# Mutational analysis of an antibody Fv against PA2024

The target is PA2024, an uncharacterized protein from *Pseudomonas aeruginosa*. The site considered here combines a helical surface with neighbouring loops, rich in glycine and proline, and a few strand residues. Structures and binding effects alike are computed, and none has been measured in an assay.

Target sequence: MSPTLTHLALHVPDLDACIAFYETFCGMRVIHRRPGKGSQIVWMAEPGQEQRFIFVIMPGGQPRNLASDDYSHFGFALSSRAAVDDLARRAEAAGCLVWAPRDEPYPVGYYCGLRDPAGNYVEFSYGQPLGPGSEALPIP

Starting Fv: VH: EVTLKESGPALVKPTQTLTLTCTFSGFSLNNVFNAVGWIRQPPGKALEWLANILFGDLKRYNPSLKNRLTISKDTSKNQVVLTMTNMDPVDTATYYCARRRATQGSVWGQGTMVTVSS VL: DIQMTQSPSSLSASVGDRVTITCLASEDIYKQLAWYQQKPGKAPKLLIYAADNLHSGVPSRFSGSGSGTDYTLTISSLQPEDFATYYCQQYGWSVWTFGGGTKVEIK

The predicted pose of the binder on its target:
């Protein structure tokens, strides 16, 4: 059996600010946090994906200060171009929009980018052959 | 410039509910980097954290007081409200609100003295 | 919950003295620690954030250090205006915890 990707773990300089970000923009929820020792390790997941992929965050480190040509990011799929526009508008009002919606040829599609409170880029897209609702899209 | 100001009653009777309002300017709680918290200090004693409210309505409470505390915000009015039930003379303190920017310490209001006595 | 043990609870010092105040956290707080100065009747004033970053406008005689669970505030040469109570505060977890305070008094 081949390995399966199950999680990413990141140190973040402000744990609660990041929890709030991922709950608000990504719809994630805290699904595991031990009481006492180890309670600084937080597991977040999308509803319905709790046994498939988790996002782990822990306090520590410095905010990331990515170079202008460093495009390292996490990606999330949205259900429509209008959802991307709405997300970008909310992100701009919240001070975390870093690239406005833009349209690229398939399989890249329509997307915008946010910066989380730790300095990581988070991309939201529509029209990629990835995630729920992409089943009719051609394999690139 | 960031400013915060606490308002509410100076005197509360035992068992009553205290409601405090923090009115602030120079920042928004509809910003991923900002949080507002409440801290109290009994006369001559140490600082005690009460509650935080963050972007996206995330709330945190001091575990020893969580049954008595409620924090809420009105982003359009730049206000945060703290409610504390069943006040007792031991709750007599100066109550502060403070803004925390992510990865930094807090900027504080001037505080408001609340006395709980019959 | 994270416990913050601040020591000493009080100290007496003379102008010009080097003063050190320590805070011990019960768990790693990842340098998410602030130091505050408070004078009677006043709100606390931020001195140091993120363990070792001097807040704007704070004199360079103040410095912070530490990592993990052990943190220190140092005043390299105490001035008359530095007689106050000092607090540490952790914010590396979902709850905030203050140390018990250190009162610095004139000798």
């Amino acid at each position: 059996m081949s390995p399966t990707l199950t999680h990413l773990a990141l140190h973040v300089p402000d744990l609660d600010a990041c929890i709030a970000f991922y709950e608000t923009f990504c719809g994630m929820r805290v699904i595991h946090r031990r009481p006492g020792k180890g309670s600084q390790i937080v597991w977040m997941a999308e509803p319905g994906q709790e046994q498939r992929f988790i996002f782990v965050i822990m306090p520590g480190g410095q905010p990331r200060n990515l170079a202008s040509d460093d495009y390292s990011h996490f990606g999330f799929a949205l259900s429509s171009r209008a959802a991307v526009d709405d997300l970008a508008r909310r992100a701009e009002a919240a001070g975390c929009l870093v690239w406005a919606p833009r349209d690229e040829p398939y399989p890249v599609g329509y997307y915008c980018g946010l910066r989380d409170p730790a300095g990581n880029y988070v991309e939201f897209s529509y029209g990629q052959p990835l995630g729920p609702g992409s089943e009719a899209l051609p394999i690139p | 410039e960031v400013t915060l100001k606490e308002s509410g009653p100076a005197l509360v009777k035992p068992t009553q509910t205290l409601t405090l309002t923090c009115t602030f300017s120079g920042f928004s709680l509809n910003n991923v980097f900002n949080a507002v918290g409440w801290i109290r200090q009994p006369p001559g004693k140490a600082l005690e954290w009460l509650a935080n409210i963050l972007f996206g309505d995330l709330k945190r409470y001091n575990p020893s007081l969580k049954n008595r505390l409620t924090i809420s915000k009105d982003t359009s009015k730049n206000q945060v409200v703290l409610t504390m039930t069943n006040m007792d003379p031991v709750d007599t303190a100066t109550y502060y609100c403070a803004r925390r920017r992510a990865t930094q310490g807090s900027v504080w209001g001037q505080g408001t003295m609340v006395t709980v006595s019959s | 919950d994270i416990q913050m043990t601040q020591s000493p609870s009080s100290l007496s010092a003379s102008v010009g003295d080097r003063v050190t105040i320590t805070c011990l956290a019960s768990e790693d707080i990842y340098k998410q620690l602030a130091w505050y100065q408070q004078k009677p009747g006043k709100a606390p004033k931020l001195l140091i954030y993120a363990a070792d970053n001097l807040h704007s406008g704070v004199p360079s005689r103040f410095s912070g250090s530490g990592s993990g669970t052990d943190y220190t505030l140092t005043i390299s040469s105490l001035q008359p205006e530095d007689f106050a109570t000092y607090y540490c505060q952790q914010y590396g977890w979902s709850v905030w915890t203050f140390g018990g305070g250190t009162k610095v008094e004139i000798k």

HC and LC denote the binder's heavy and light chains, each numbered sequentially. Initially, CDR-H1 and CDR-H2 meet the target's helices, CDR-H3 lies by target Pro13 and Asp14, and the LC reaches the loop around target Gln40. Each round is compared with the baseline, the best design up to that point.

## Round 1: HC N30D

HC N30D, in CDR-H1, leaves predicted affinity essentially unchanged. Both Asn and Asp only graze target Ala93 and Ala94, so the added charge probably has little to act on. Elsewhere, HC Arg100 loses its salt bridge to target Asp14, while HC Asn31 gains contact with target Ala94.

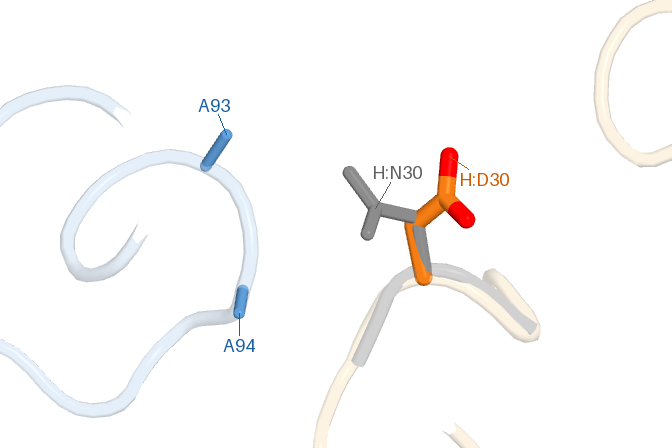
HC N30D, with the old side chain in gray, the new one in orange, and target Ala93 and Ala94 in blue. Throughout, dashed lines are the polar contacts of just the one model drawn; only those that persist from model to model count as bonds in the text.

## Round 2: HC T103Y/LC Y30L

The double mutant HC T103Y/LC Y30L scores about level with the baseline and is not retained. In CDR-H3, Tyr103 keeps the threonine's contacts with target Pro13 and Pro63 and adds a backbone hydrogen bond to target Asp14. In CDR-L1, Leu30 rests against target Gly38, Pro59 and Gly60 but cannot replace the tyrosine's hydrogen bond to target Gln40. A gain and a loss may be cancelling.

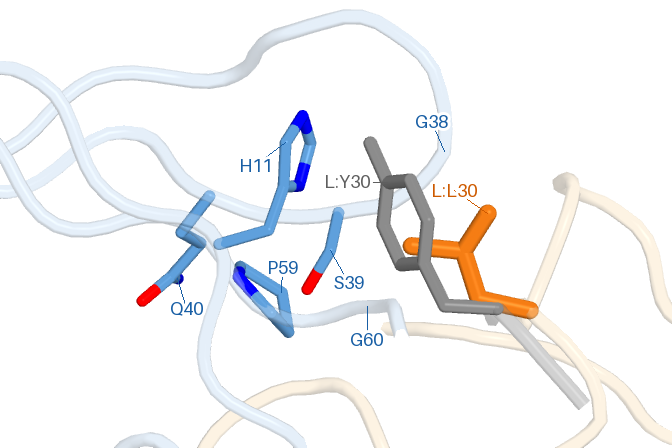
LC Y30L beside target Gly38, Gln40, Pro59 and Gly60.

## Round 3: LC Y30L

With LC Y30L alone, the Fv is predicted to bind more weakly. Tyrosine reaches target Gln40, Pro59 and Gly60, whereas the shorter leucine, lacking a hydroxyl, keeps only Pro59. Comparison with round 2 suggests that HC T103Y compensates for this mutation, although its value alongside LC Tyr30 is unknown.

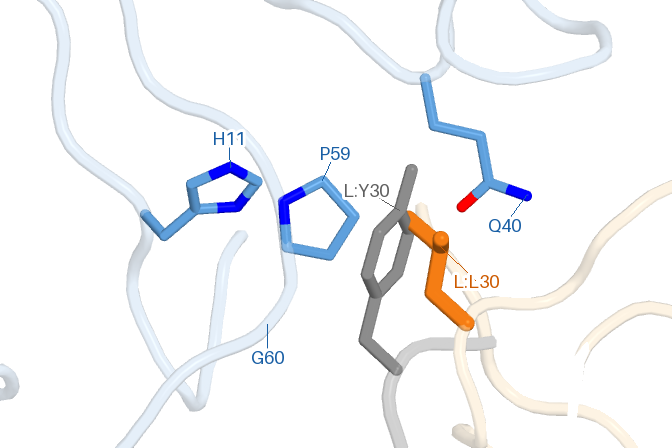
LC Y30L with target His11, Gln40, Pro59 and Gly60.

## Round 4: HC N30Y

HC N30Y is predicted to destabilize the complex severely. The variant cannot be placed reliably on the target, so its contacts cannot be interpreted. The asparagine's marginal contact with target Ala93 and Ala94 does not explain so large an effect.

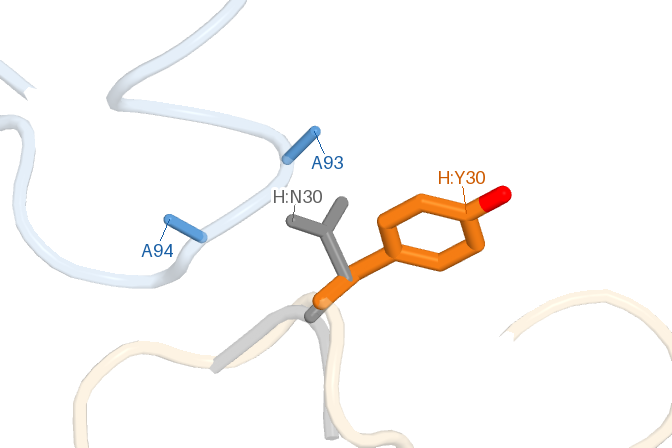
HC N30Y near target Ala93 and Ala94.

## Round 5: LC E27Q

Predicted affinity is lower with LC E27Q. In CDR-L1, Glu27 lies against target Lys37, and its neutral replacement hydrogen-bonds to the backbone of target Gly36 and Lys37. However, the bonds from LC Tyr30 to target Gln40 and from LC Ser94 to target Asp16 disappear. These losses may outweigh the local gain.

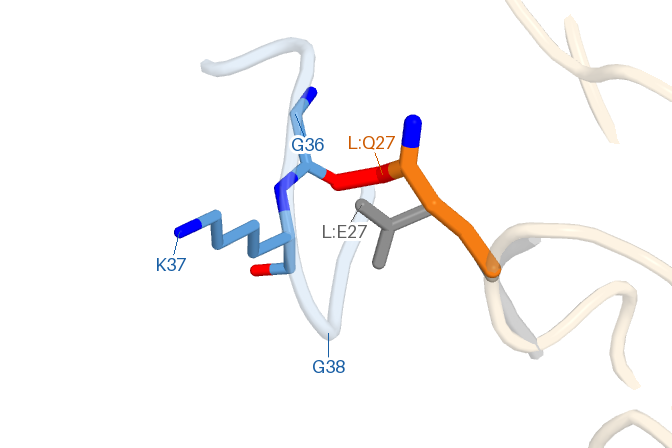
LC E27Q alongside target Gly36, Lys37 and Gly38.

## Round 6: HC N30D/LC Y30S

The modelled interaction gets weaker with HC N30D/LC Y30S. HC Asp30 remains peripheral. LC Ser30 bonds to the backbone of target Gly38 but gives up the ring's packing against target Gln40, Pro59 and Gly60, along with the Gln40 hydrogen bond. Because HC N30D alone is neutral, the serine is the likelier cause. The starting Fv remains the baseline.

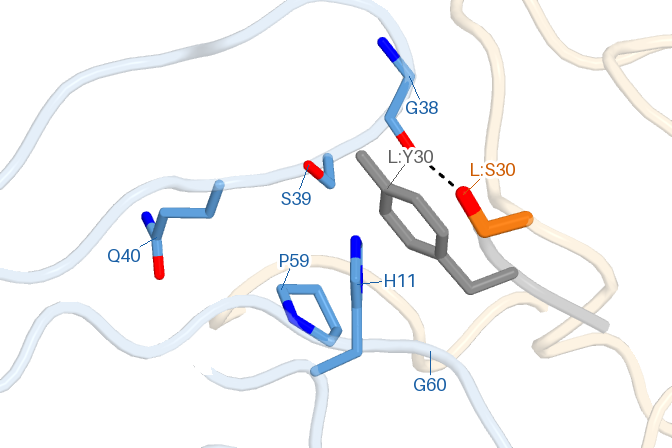
LC Y30S among target Gly38, Gln40, Pro59 and Gly60.

## Round 7: LC W93S

LC W93S, in CDR-L3, is predicted to stabilize the complex and enters the baseline. Tryptophan lies against target Ser39 and Gln40, whereas serine only brushes Gln40. That glutamine now bonds to the backbone of LC Gly92 instead of LC Tyr30, and HC Val32 gains contact with target Phe21. Removing the bulky indole may let the Fv settle more favourably across the site.

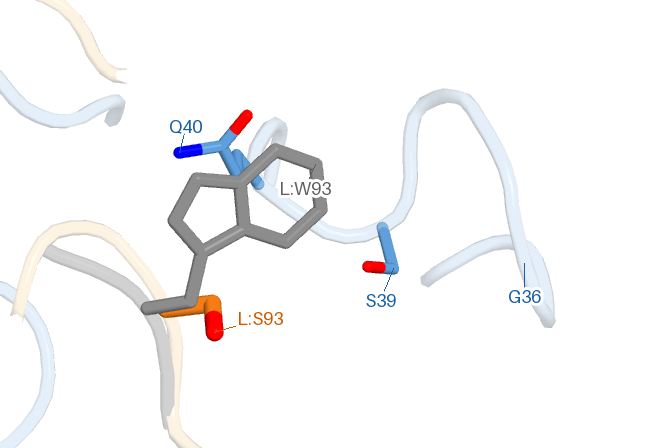
LC W93S with target Gly36, Ser39 and Gln40.

## Round 8: HC N30D

On the new baseline, HC N30D again makes no appreciable difference to predicted affinity and is set aside. Like asparagine, aspartate scarcely reaches target Ala93 and Ala94, consistent with a position on the rim of the interface.

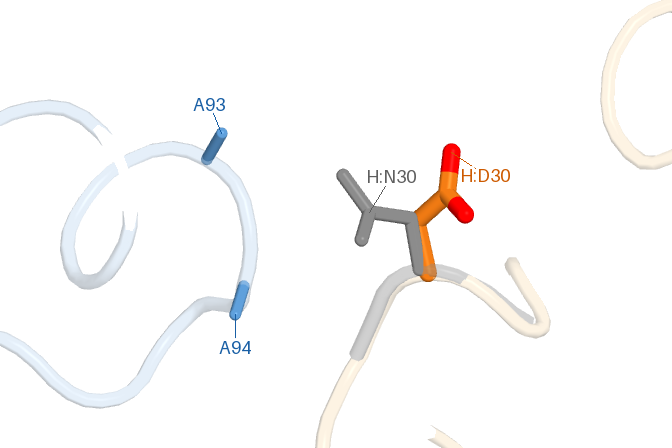
HC N30D next to target Ala93 and Ala94.

## Round 9: HC F55L

HC F55L scores far below the baseline. In CDR-H2, Phe55 covers a largely nonpolar patch formed by target Thr24, Phe25 and Ala94, while the leucine variant yields no trustworthy binding geometry. Leucine is also hydrophobic, so the patch probably needs the reach and flat face of the ring.

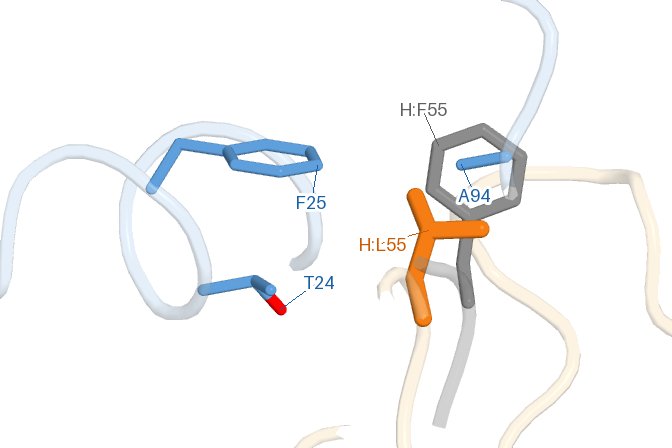
HC F55L by target Thr24, Phe25 and Ala94, with the old binder superimposed on the new pose.

## Round 10: HC N30Y/LC E27T

HC N30Y/LC E27T is predicted to bind about as tightly as the baseline, which stands. HC Tyr30 only skirts target Ala93 and Ala94, and LC residue 27 has little contact with target Lys37 or Gln40 before or after mutation. Tyrosine is thus tolerated here, unlike in round 4. The two variants differ at LC positions 27 and 93, and the contacts leave the contrast unexplained.

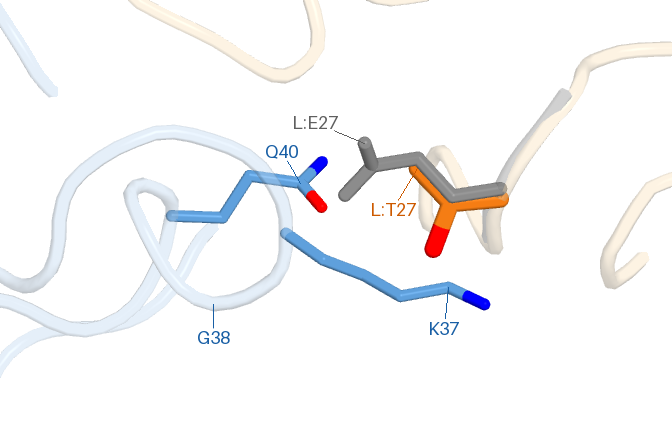
LC E27T near target Lys37, Gly38 and Gln40.

## Round 11: HC V32G/LC E27Q

With HC V32G/LC E27Q, predicted affinity is much lower, and the Fv's placement becomes uncertain. In the baseline, HC Val32 nestles among target Phe21, Phe25, Cys96 and Pro117 and shares a main-chain hydrogen bond with target Ala94. Glycine would remove that packing and loosen the loop. This is a plausible cause, but LC E27Q, though peripheral, is unfavourable in round 5 and may contribute.

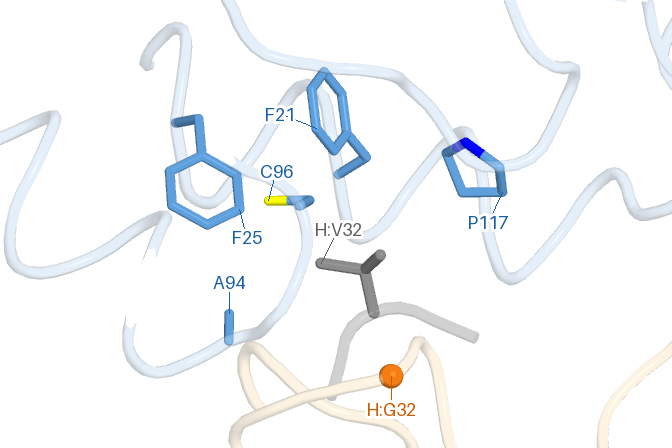
HC V32G amid target Phe21, Phe25, Ala94, Cys96 and Pro117.

## Round 12: HC F33Y/L54Y

The modelled interaction gets stronger with HC F33Y/L54Y, and both mutations are carried forward. HC Tyr33 preserves the phenylalanine's contact with target Pro117, adds one with Cys96, and hydrogen-bonds to the backbone of target Arg115. HC Tyr54 bonds to target Asp16, against which leucine merely rests, and extends to target Ala17. Tyrosine appears suited to surfaces where packing sites adjoin hydrogen-bond acceptors, although neither mutation can be credited separately.

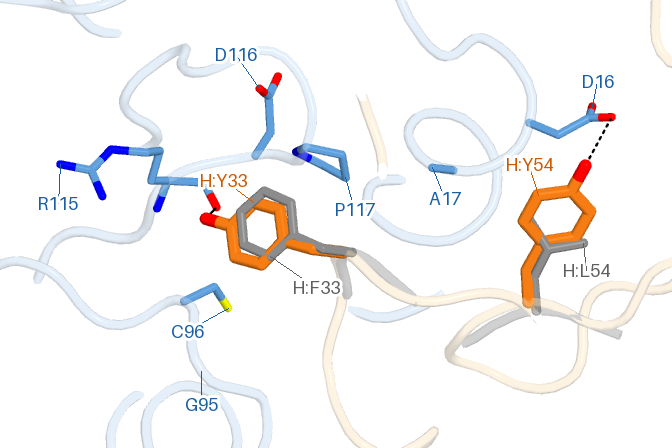
HC F33Y/L54Y with target Asp16, Ala17, Cys96, Arg115 and Pro117.

## Round 13: LC G92S

LC G92S scores slightly above the baseline and is kept. Glycine engages target Gln40 through its backbone, whereas serine bonds to Gln40 through its side chain and also touches target Pro59. LC Glu27 gains a bond to the same glutamine. A small polar side chain seems to make modest use of the available space.

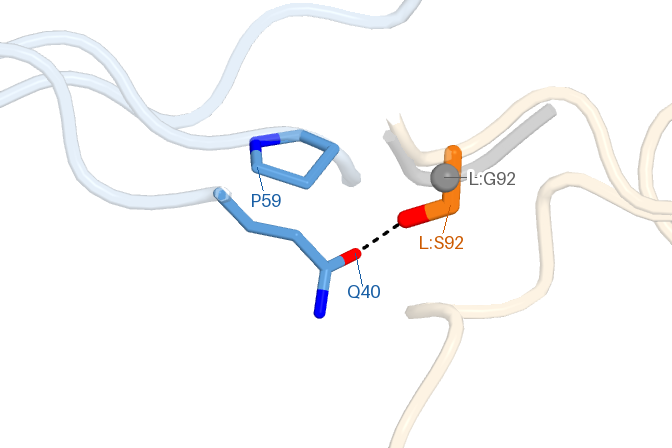
LC G92S beside target Gln40 and Pro59.

## Round 14: HC F55M

The HC F55M variant is predicted to bind more weakly and is not adopted. Methionine retains contact with target Thr24 and Phe25 but loses Ala94. The penalty is smaller than with leucine, suggesting that a longer, flexible side chain partly substitutes for the ring.

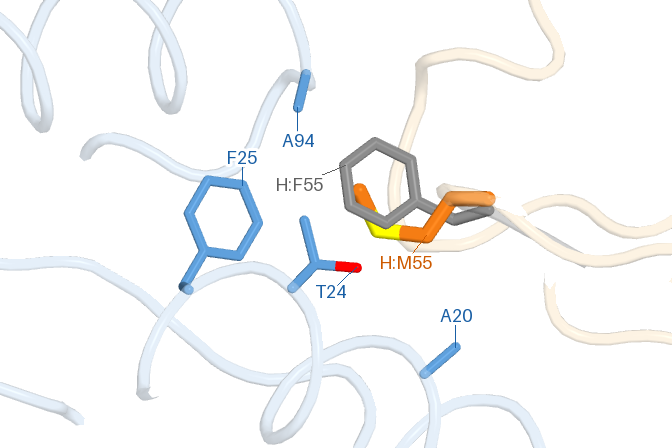
HC F55M with target Ala20, Thr24, Phe25 and Ala94.

## The design carrying HC F33Y/L54Y and LC G92S/W93S

The best design of the series combines HC F33Y/L54Y with LC G92S/W93S. It scores far above the starting Fv, and its interface is modelled with confidence.

Final Fv: VH: EVTLKESGPALVKPTQTLTLTCTFSGFSLNNVYNAVGWIRQPPGKALEWLANIYFGDLKRYNPSLKNRLTISKDTSKNQVVLTMTNMDPVDTATYYCARRRATQGSVWGQGTMVTVSS VL: DIQMTQSPSSLSASVGDRVTITCLASEDIYKQLAWYQQKPGKAPKLLIYAADNLHSGVPSRFSGSGSGTDYTLTISSLQPEDFATYYCQQYSSSVWTFGGGTKVEIK

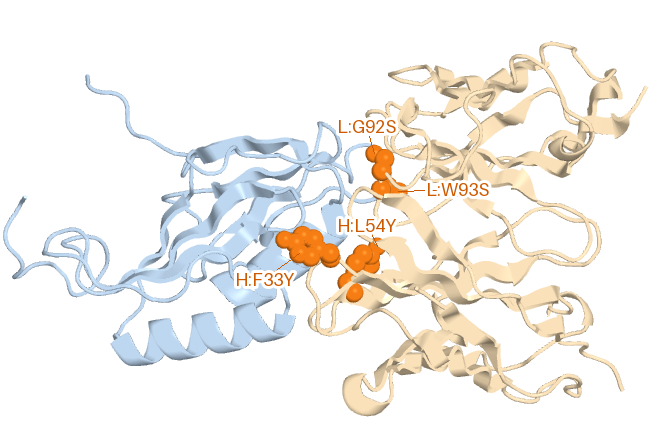
The whole final complex, with the target in pale blue, the binder in pale orange and the mutated side chains as orange spheres.

## What the predictions favour at this site

The predictions favour a hydrophobic centre, with HC Val32 among target Phe21, Phe25, Cys96 and Pro117, and HC Phe55 over target Thr24, Phe25 and Ala94. Beside it, they prefer the tyrosine pair at HC 33 and 54. In the final model, HC Tyr33 still bonds to the backbone of target Arg115, while HC Tyr54 retains only its packing. Target Asp16 is met by a salt bridge from HC Arg60 and a hydrogen bond from LC Ser94.

Around target Gln40 and Pro59, the favoured arrangement is an aromatic LC Tyr30 with small polar residues at LC 92 and 93. The predictions argue against replacing the rings at HC 55 or LC 30, placing tryptophan at LC 93 or glutamine at LC 27, and probably removing the side chain of HC Val32. The mutations tried at the peripheral HC 30 offer no predicted gain.